User: The target is a bacterial DUF1036 domain-containing protein. Where does this 75-residue minibinder sit on it?

Target: MKASDGRTHRRATRFLLAFALLAILSAPARADFRVCNKTHALINIAVGTDAGEAFKTEGWWVATPGSCATPIRGPLKSRFVYLYATDIDGVDLVTGTATMCIDRGKFTAFGADNCWRRGLQAVTFAEIDTLDSSDWTTFLTDPRK

Starting binder: MEPFRVQLELQDDNIVELYAKLDKDEDTYYFYYKDEDGDEVYVGYADADSDFDEVYFFMKDGNPFKQEVKFKKLD

A model of the two together, with the target as the first chain:
């Protein structure tokens, strides 16, 4: 007696890619210090940061009216960032008490002392309190308009 | 010569768009933007015979400072 059983097992041999996996592209958390120009003039920007053994100042970034620059990329490591900005008419766009060094043209300077003896210029930076945020935007407005 | 638009990259990601206009008497390109009234506001210059590798930008006291730039003519 032969019982004819015609059942065939069809197995989907699909690999189960339950690894979907969440290769979530972690959206990179944007974490920068940005300066946005809300004035009616082109601005020049220098920044100062705590580089461990000394403050470091760097310049220059330029922003036309209504645009932004990003002088510091990556997560902010310090609560305070120092900012110097002027427009082409010589208007200082920040108010501060932190004297640091700048130079003409592209520069990087370490230390805030003896600027003129090092061939640098001493100017007053504003201290920006980022409130321990890793990401910050400063908006500069024209103080006289 | 007609003014044309340019893109200047001062640092890897600091991009500035301006107009460029030749002054033939000075043999100099002047860079400017237009303000809210449409007036030309001049912000720097380059020698006319340069390939725009170096641009002089005005600063606080109007004294120019030299920047190395990457130049691109726009439409």
């Amino acid at each position: 007696m032969k019982a004819s059983d015609g059942r065939t097992h069809r197995r989907a041999t699909r690999f189960l890619l339950a690894f979907a996996l969440l290769a979530i592209l972690s959206a990179p958390a944007r974490a920068d210090f940005r300066v946005c120009n809300k004035t009616h003039a082109l601005i020049n920007i220098a920044v100062g940061t705590d580089a461990g053994e000394a403050f470091k100042t760097e310049g220059w970034w330029v922003a036309t009216p209504g645009s932004c620059a990003t002088p510091i990329r990556g997560p902010l490591k310090s609560r305070f960032v120092y900012l110097y900005a002027t427009d082409i008419d010589g208007v200082d766009l920040v108010t501060g008490t932190a004297t640091m060094c700048i130079d003409r043209g592209k520069f990087t300077a370490f230390g805030a002392d003896n600027c003129w003896r090092r061939g640098l210029q001493a100017v007053t930076f504003a201290e920006i309190d980022t409130l321990d945020s890793s990401d910050w935007t400063t908006f500069l407005t024209d103080p006289r308009k | 010569m007609e003014p044309f638009r340019v893109q200047l990259e001062l640092q890897d990601d600091n991009i500035v768009e301006l107009y460029a206009k030749l002054d033939k008497d000075e043999d100099t390109y002047y860079f400017y933007y237009k303000d809210e009234d449409g007036d030309e506001v001049y912000v720097g210059y380059a020698d006319a015979d340069s390939d725009f590798d170096e641009v002089y930008f005005f600063m606080k006291d109007g004294n120019p400072f030299k920047q190395e730039v990457k130049f691109k003519k726009l439409d």

Expert: It lies across several target strands and their loops. The site combines a hydrophobic stretch, Trp60, Trp61 and Val62, with a loop carrying Leu42 and charged residues such as Asp92 and Arg104. Every structure and binding verdict here comes from computation rather than experiment. Each trial starts from the best design so far and is compared with it.

User: What does the first trial, N14D, do?

Expert: It ranks far worse. Binder Asn14, in strand 2, rests against target Trp61 and hydrogen-bonds to the backbone of target Val62. Aspartate lacks the amide's hydrogen-bond donor, which may matter here, but the variant cannot be placed reliably enough to tell.

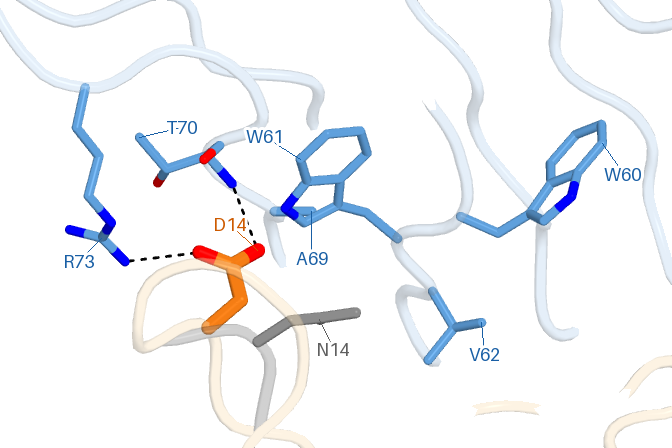
N14D with target Trp61 and Val62, showing the old side chain in gray, the new one in orange and target residues in blue. Only one of the repeated predictions is pictured each time, with dashes for its possible hydrogen bonds; a bond that most other predictions lack is treated as absent in the text.

User: What about D13E, next door?

Expert: Predicted binding is reduced. Binder Asp13 only grazes target Arg73, whereas the longer glutamate forms salt bridges with target Arg30 and Arg73. However, binder Leu10 and Gln11 lose their hold on the target's hydrophobic stretch, which may outweigh the gains.

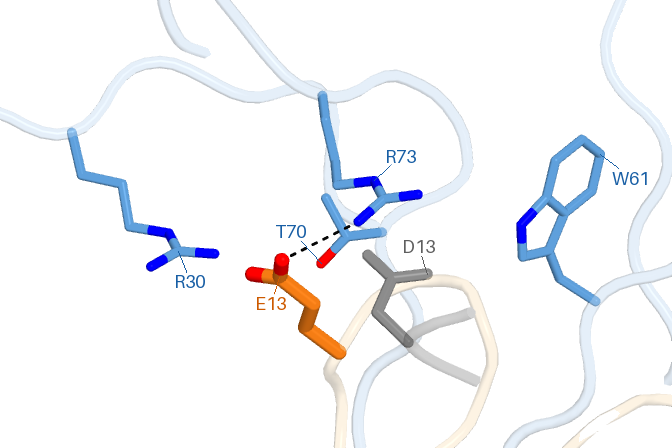
D13E with target Arg30 and Arg73.

User: How does N14H fare?

Expert: It is predicted to be very harmful. No dependable pose emerges, so it is only an inference that the bulkier ring fits poorly where asparagine meets the target backbone.

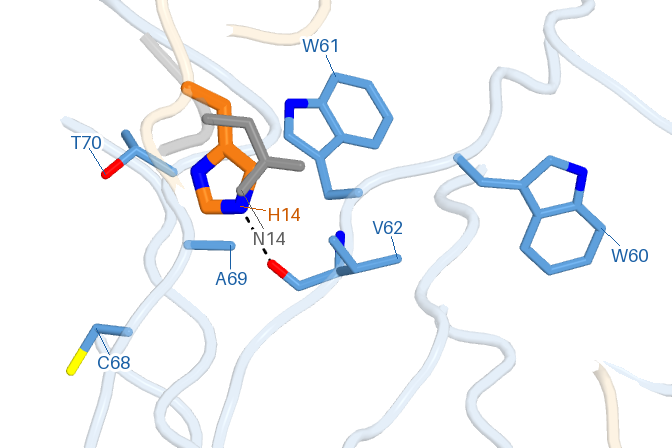
N14H with target Trp61, Val62 and Ala69.

User: And N63D, in strand 6?

Expert: This ranks better and is carried forward. Binder Asn63 hardly reaches target Arg104, while aspartate forms a salt bridge with it. A negative charge on a side chain of the same size plausibly suits this positive loop, although other contacts shift too.

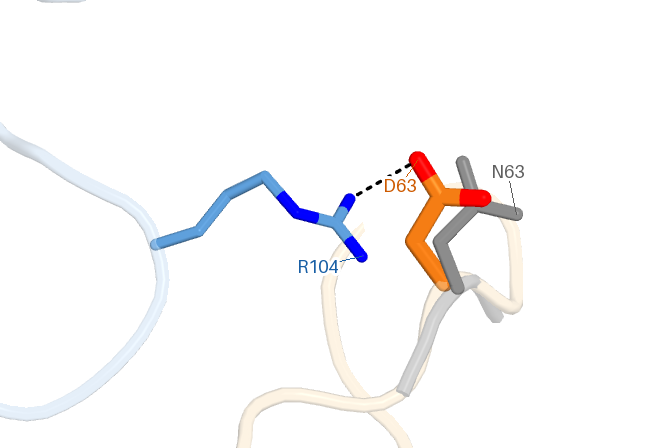
N63D with target Arg104.

User: What happens with F58K?

Expert: Predicted binding is essentially unchanged, and the replacement is not kept. In strand 5, binder Phe58 only brushes target Asn44 and Ile88. Lysine lies against Ile88 and its backbone hydrogen-bonds to Asn44, but binder Val43 loses its own Ile88 contact, suggesting an even trade.

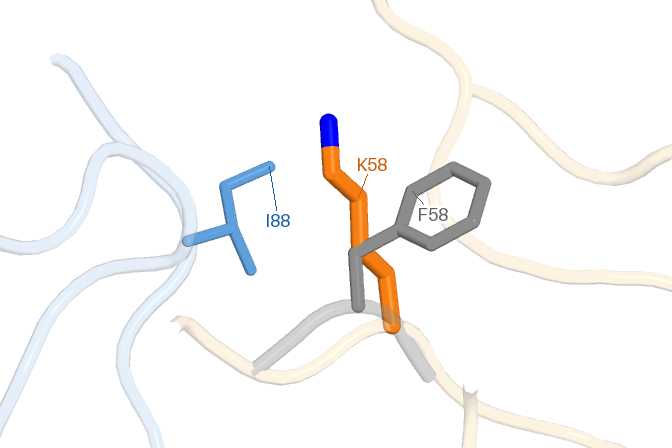
F58K with target Ile88.

User: Suppose N14D and F58K come together?

Expert: The pair ranks far worse, with no trustworthy pose. Since F58K alone is neutral, suspicion falls on losing binder Asn14, which sits against target Trp61 and Val62.

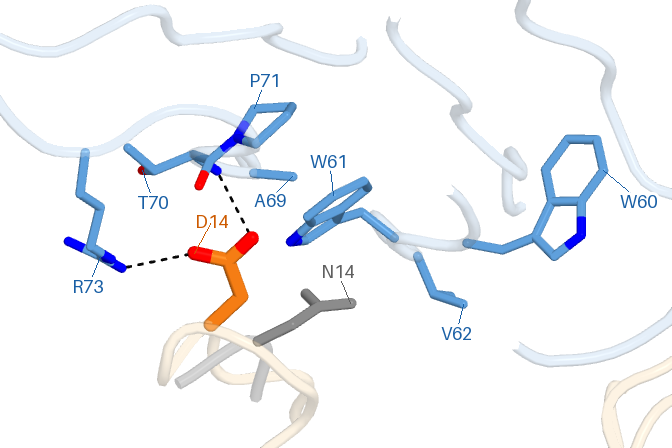
N14D with target Trp61, Val62 and Arg73.

User: What does Q11N do in strand 1?

Expert: It is predicted to diminish binding. Binder Gln11 hydrogen-bonds to the backbone of target Gly59 and Trp60 and touches target Trp61 and Lys106. The shorter asparagine keeps only the tryptophan contacts. Elsewhere, binder Met59 loses its packing and binder Asp63 its salt bridge, so the cost may not be local.

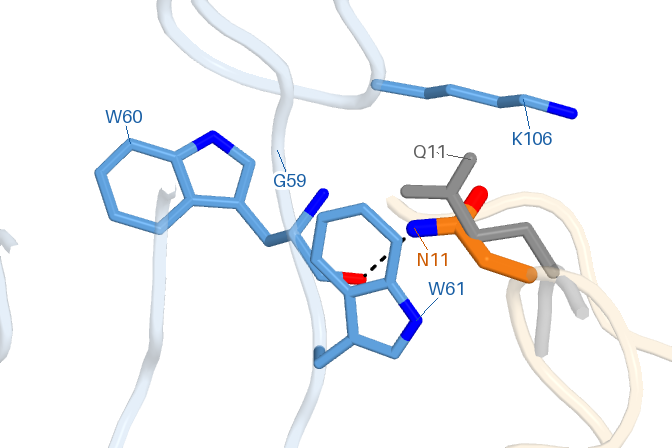
Q11N with target Gly59, Trp60, Trp61 and Lys106.

User: How about K21R, F58K and P64T together?

Expert: Predicted binding is improved, and all three are kept. Binder Lys58 again engages target Asn44 and Ile88. In strand 6, binder Thr64 gives up proline's backbone hydrogen bond to target Arg104, while binder Phe65 gains contact with target Val62. Binder position 21, in strand 2, makes no lasting contact either way. F58K alone is neutral, so its companions probably contribute, but their shares cannot be separated.

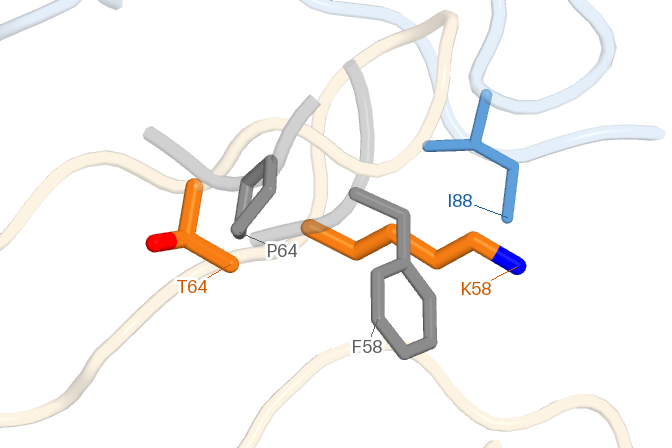
F58K and P64T with target Ile88.

User: What comes of Q11N with D63N?

Expert: The pair is predicted to be harmless but no help, so it is not adopted. Binder position 11 loses its hydrogen bond to the backbone of target Trp60, and position 63 its salt bridge to target Arg104. The contacts do not explain the tolerance, but that bridge appears dispensable here.

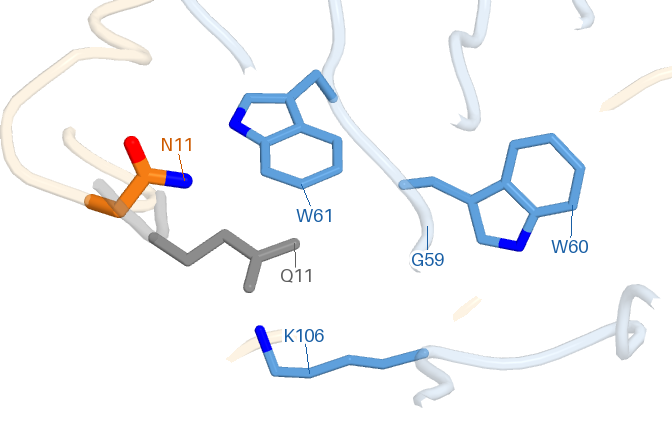
Q11N with target Trp60 and Trp61.

User: And V43K with K60N?

Expert: Predicted binding is sharply reduced. Binder Lys60, in strand 5, lies along target Thr86 and Gly90, hydrogen-bonds to target Tyr84 and pairs with target Asp92. Short, neutral asparagine retains only the Gly90 contact. In strand 4, binder Lys43 keeps valine's contact with target Leu42 and adds target Ile88, but brings a charge near hydrophobic residues. Either replacement could be responsible.

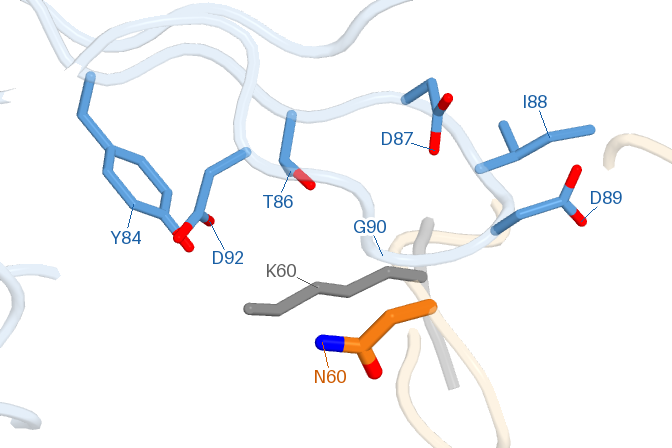
K60N with target Tyr84, Thr86, Gly90 and Asp92.

User: What about E17G and Y33R?

Expert: Together they rank far worse. Binder Tyr33, in strand 3, nestles against target Ala41 and Pro65 and hydrogen-bonds to the backbone of target His40 and Leu42. Arginine keeps only His40 and Pro65. Binder Glu17 scarcely meets the target, but glycine may loosen strand 2, so the lost ring cannot take all the blame.

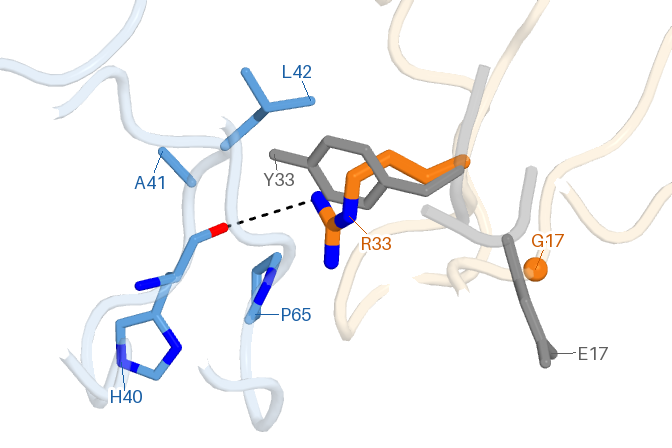
Y33R and E17G with target His40, Ala41, Leu42 and Pro65.

User: How does D12H turn out?

Expert: It is predicted to be harmful. Binder Asp12, in a loop, skims target Trp61 and Arg73. Histidine settles against Trp61, while binder Phe65 trades target Val62 for target Asn44. These contacts offer no clear reason for the decline.

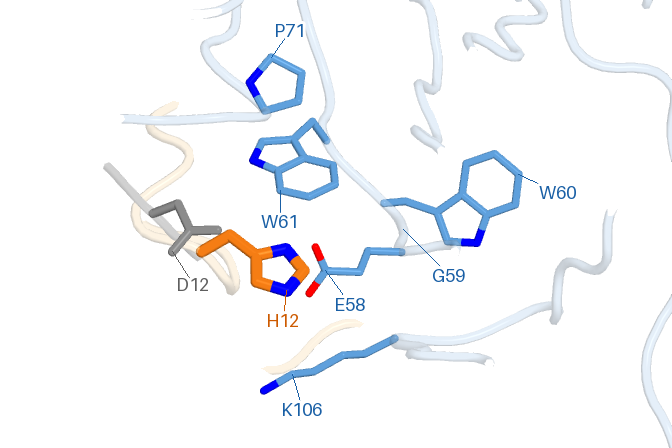
D12H with target Glu58 and Trp61.

User: What does M59I do in strand 5?

Expert: It ranks worse. Binder Met59 leans on target Trp60, whereas isoleucine meets target Asn44 instead. Neighboring binder Lys60 also loses target Thr86 and its salt bridge to target Asp92. A branched side chain may seat this strand less well than flexible methionine.

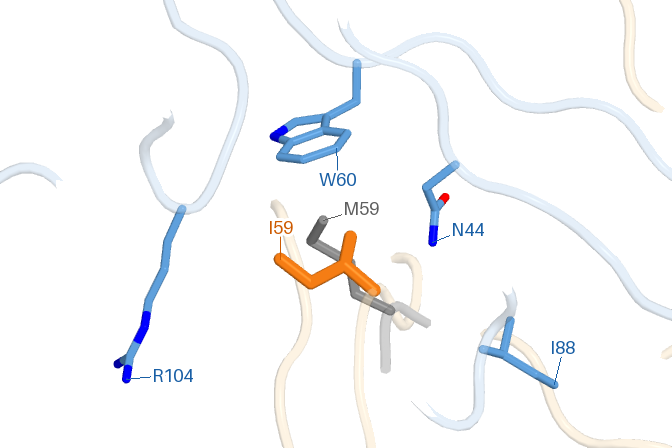
M59I with target Asn44 and Trp60.

User: And Q11N paired with I15K?

Expert: This is predicted to boost binding, and both are carried forward. Binder Asn11 touches target Lys106 in place of glutamine's contacts with target Trp60 and Trp61. Binder position 15, in strand 2, has no persistent target contact before or after, so the contacts leave the gain unexplained. Q11N alone ranks worse in an earlier design, suggesting that I15K or the changed surroundings matter.

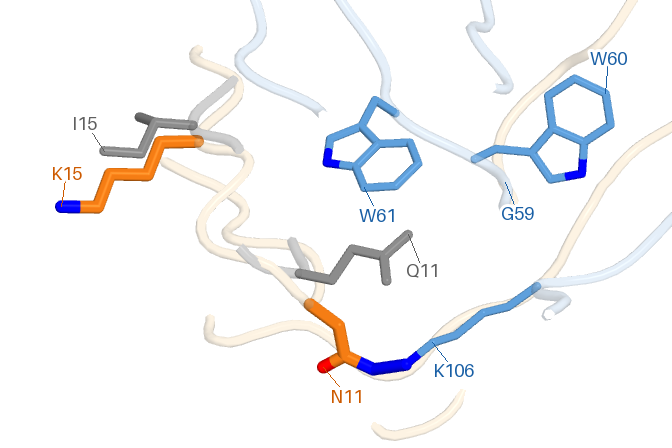
Q11N and I15K with target Trp60, Trp61 and Lys106.

User: What happens with K58R, K60W and F65M?

Expert: Predicted binding is reduced. Binder Arg58 adds a hydrogen bond to the backbone of target Ile88. The new tryptophan presses on target Trp60, Thr86 and Ile102 but forfeits lysine's links to target Tyr84 and Asp92. Binder Met65 lacks phenylalanine's contact with target Val62, and binder Asp63 loses its salt bridge. Added bulk may not repay the lost polar pairings, though no single replacement is isolated.

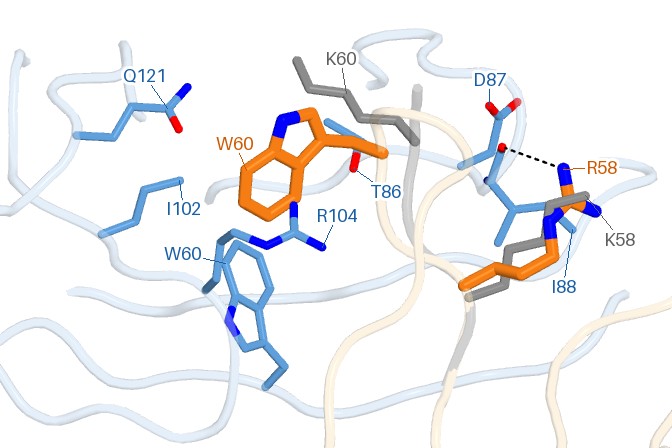
K60W and K58R with target Trp60, Thr86, Ile88 and Ile102.

User: How about L10I with N14D?

Expert: The pair ranks about the same and is not kept. In strand 1, binder Ile10 packs against target Val62, which leucine only grazes. Binder Asp14 leaves the Val62 backbone for that of target Thr70 and forms a salt bridge with target Arg73. This alternative arrangement may explain why aspartate is tolerated now, whether L10I or the intervening replacements permit it.

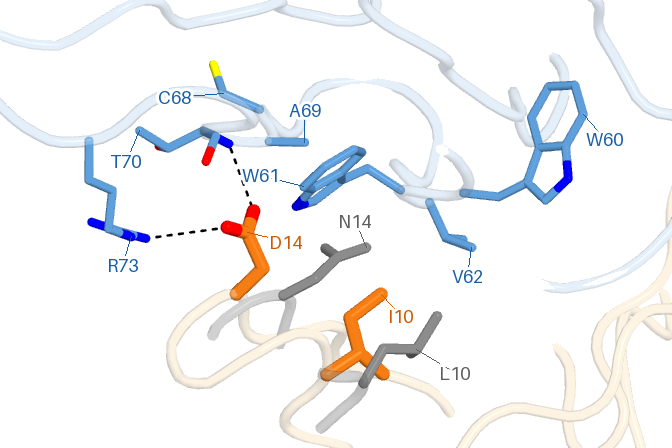
N14D and L10I with target Val62, Thr70 and Arg73.

User: What do D12E, N14S and E36D do?

Expert: They are predicted to diminish binding greatly. Binder Ser14 keeps target Trp61 and the hydrogen bond to target Val62, but no longer packs against that valine. In the binder's loops, Glu12 lacks aspartate's close approach to the like-charged target Glu58, and the shorter Asp36 nearly loses target His40. These modest changes do not readily explain so large a drop.

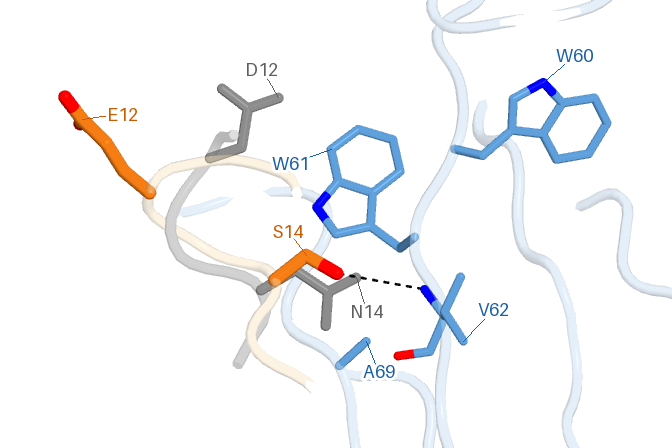
N14S and D12E with target Trp61 and Val62.

User: And D12G, N14F and M59V?

Expert: This trial ranks far worse and yields no reliable pose. Phenylalanine cannot hydrogen-bond as binder Asn14 does, valine has less reach than methionine toward target Trp60, and glycine may slacken the loop. Any of these could contribute.

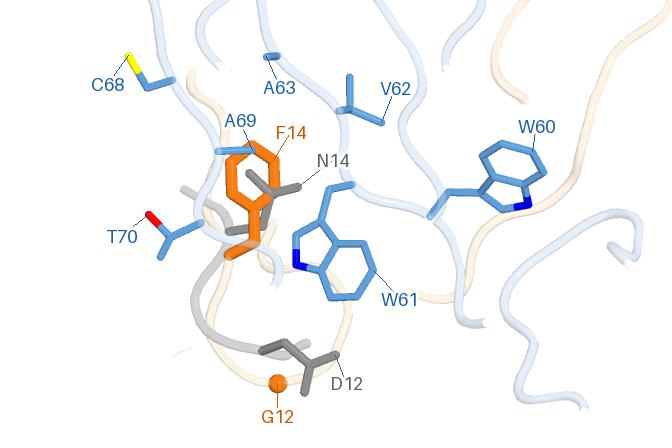
N14F and D12G with target Trp60, Trp61 and Val62.

User: What about E36D, V55Y and K60T?

Expert: The combination is predicted to be very harmful. Binder Asp36 keeps touching target His40 and adds a hydrogen bond, while binder position 55, in strand 5, stays off the interface. Binder Thr60 retains target Thr86 and Gly90 but loses target Tyr84 and Asp92. The missing lysine charge is a likely cause, though untested alone.

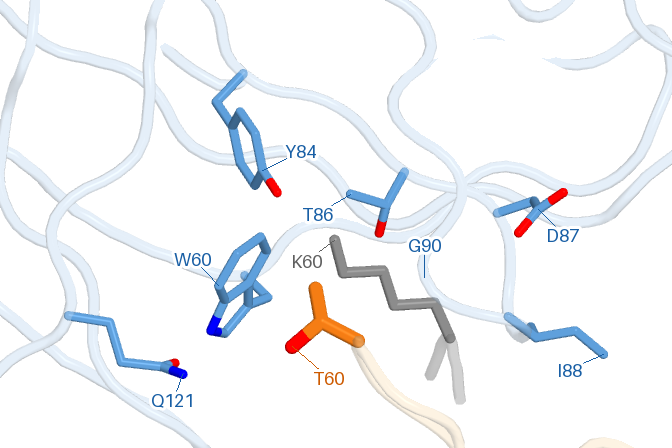
K60T with target Tyr84, Thr86 and Gly90.

User: Which design is best overall?

Expert: The one carrying Q11N, I15K, K21R, F58K, N63D and P64T. It ranks far better than the start, and its interface is predicted with confidence.

Final binder: MEPFRVQLELNDDNKVELYARLDKDEDTYYFYYKDEDGDEVYVGYADADSDFDEVYFKMKDGDTFKQEVKFKKLD

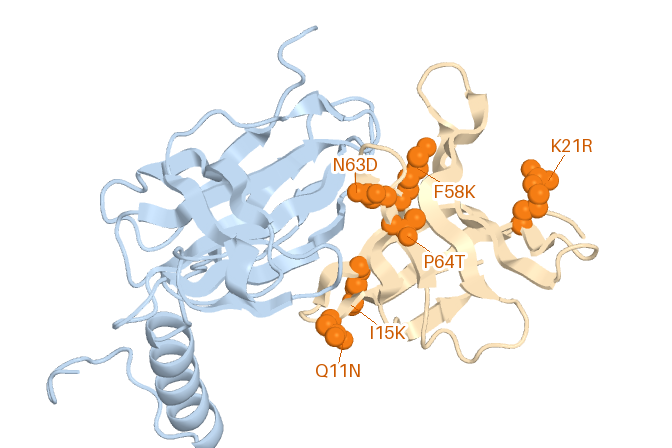
The final complex, with the target pale blue, the binder pale orange and side chains that differ from the start as orange spheres.

User: What does this target want from a binder?

Expert: The predictions favor nonpolar cover for target Trp60 and Val62, supplied by binder Val16, a flexible Met59 and an aromatic Phe65. Binder Tyr33 and Val43 cover target Leu42, with the tyrosine also bonding to its backbone. At binder position 14 they favor a small amide that meets the target's Val62 backbone and packs beside Trp61.

Around that core, they favor long or complementary charged side chains: binder Lys60 reaching target Tyr84 and Asp92, binder Lys58 lying along target Ile88, binder Asp13 facing target Arg73 and, less strictly, binder Asp63 facing target Arg104.

In the binder, they argue against rings at position 14, histidine at 12, glutamate at 13 and branching at 59, while aspartate at 14 is tolerated in only one setting. Replacing Tyr33 or Lys60 also looks risky, although that evidence comes only from combined replacements.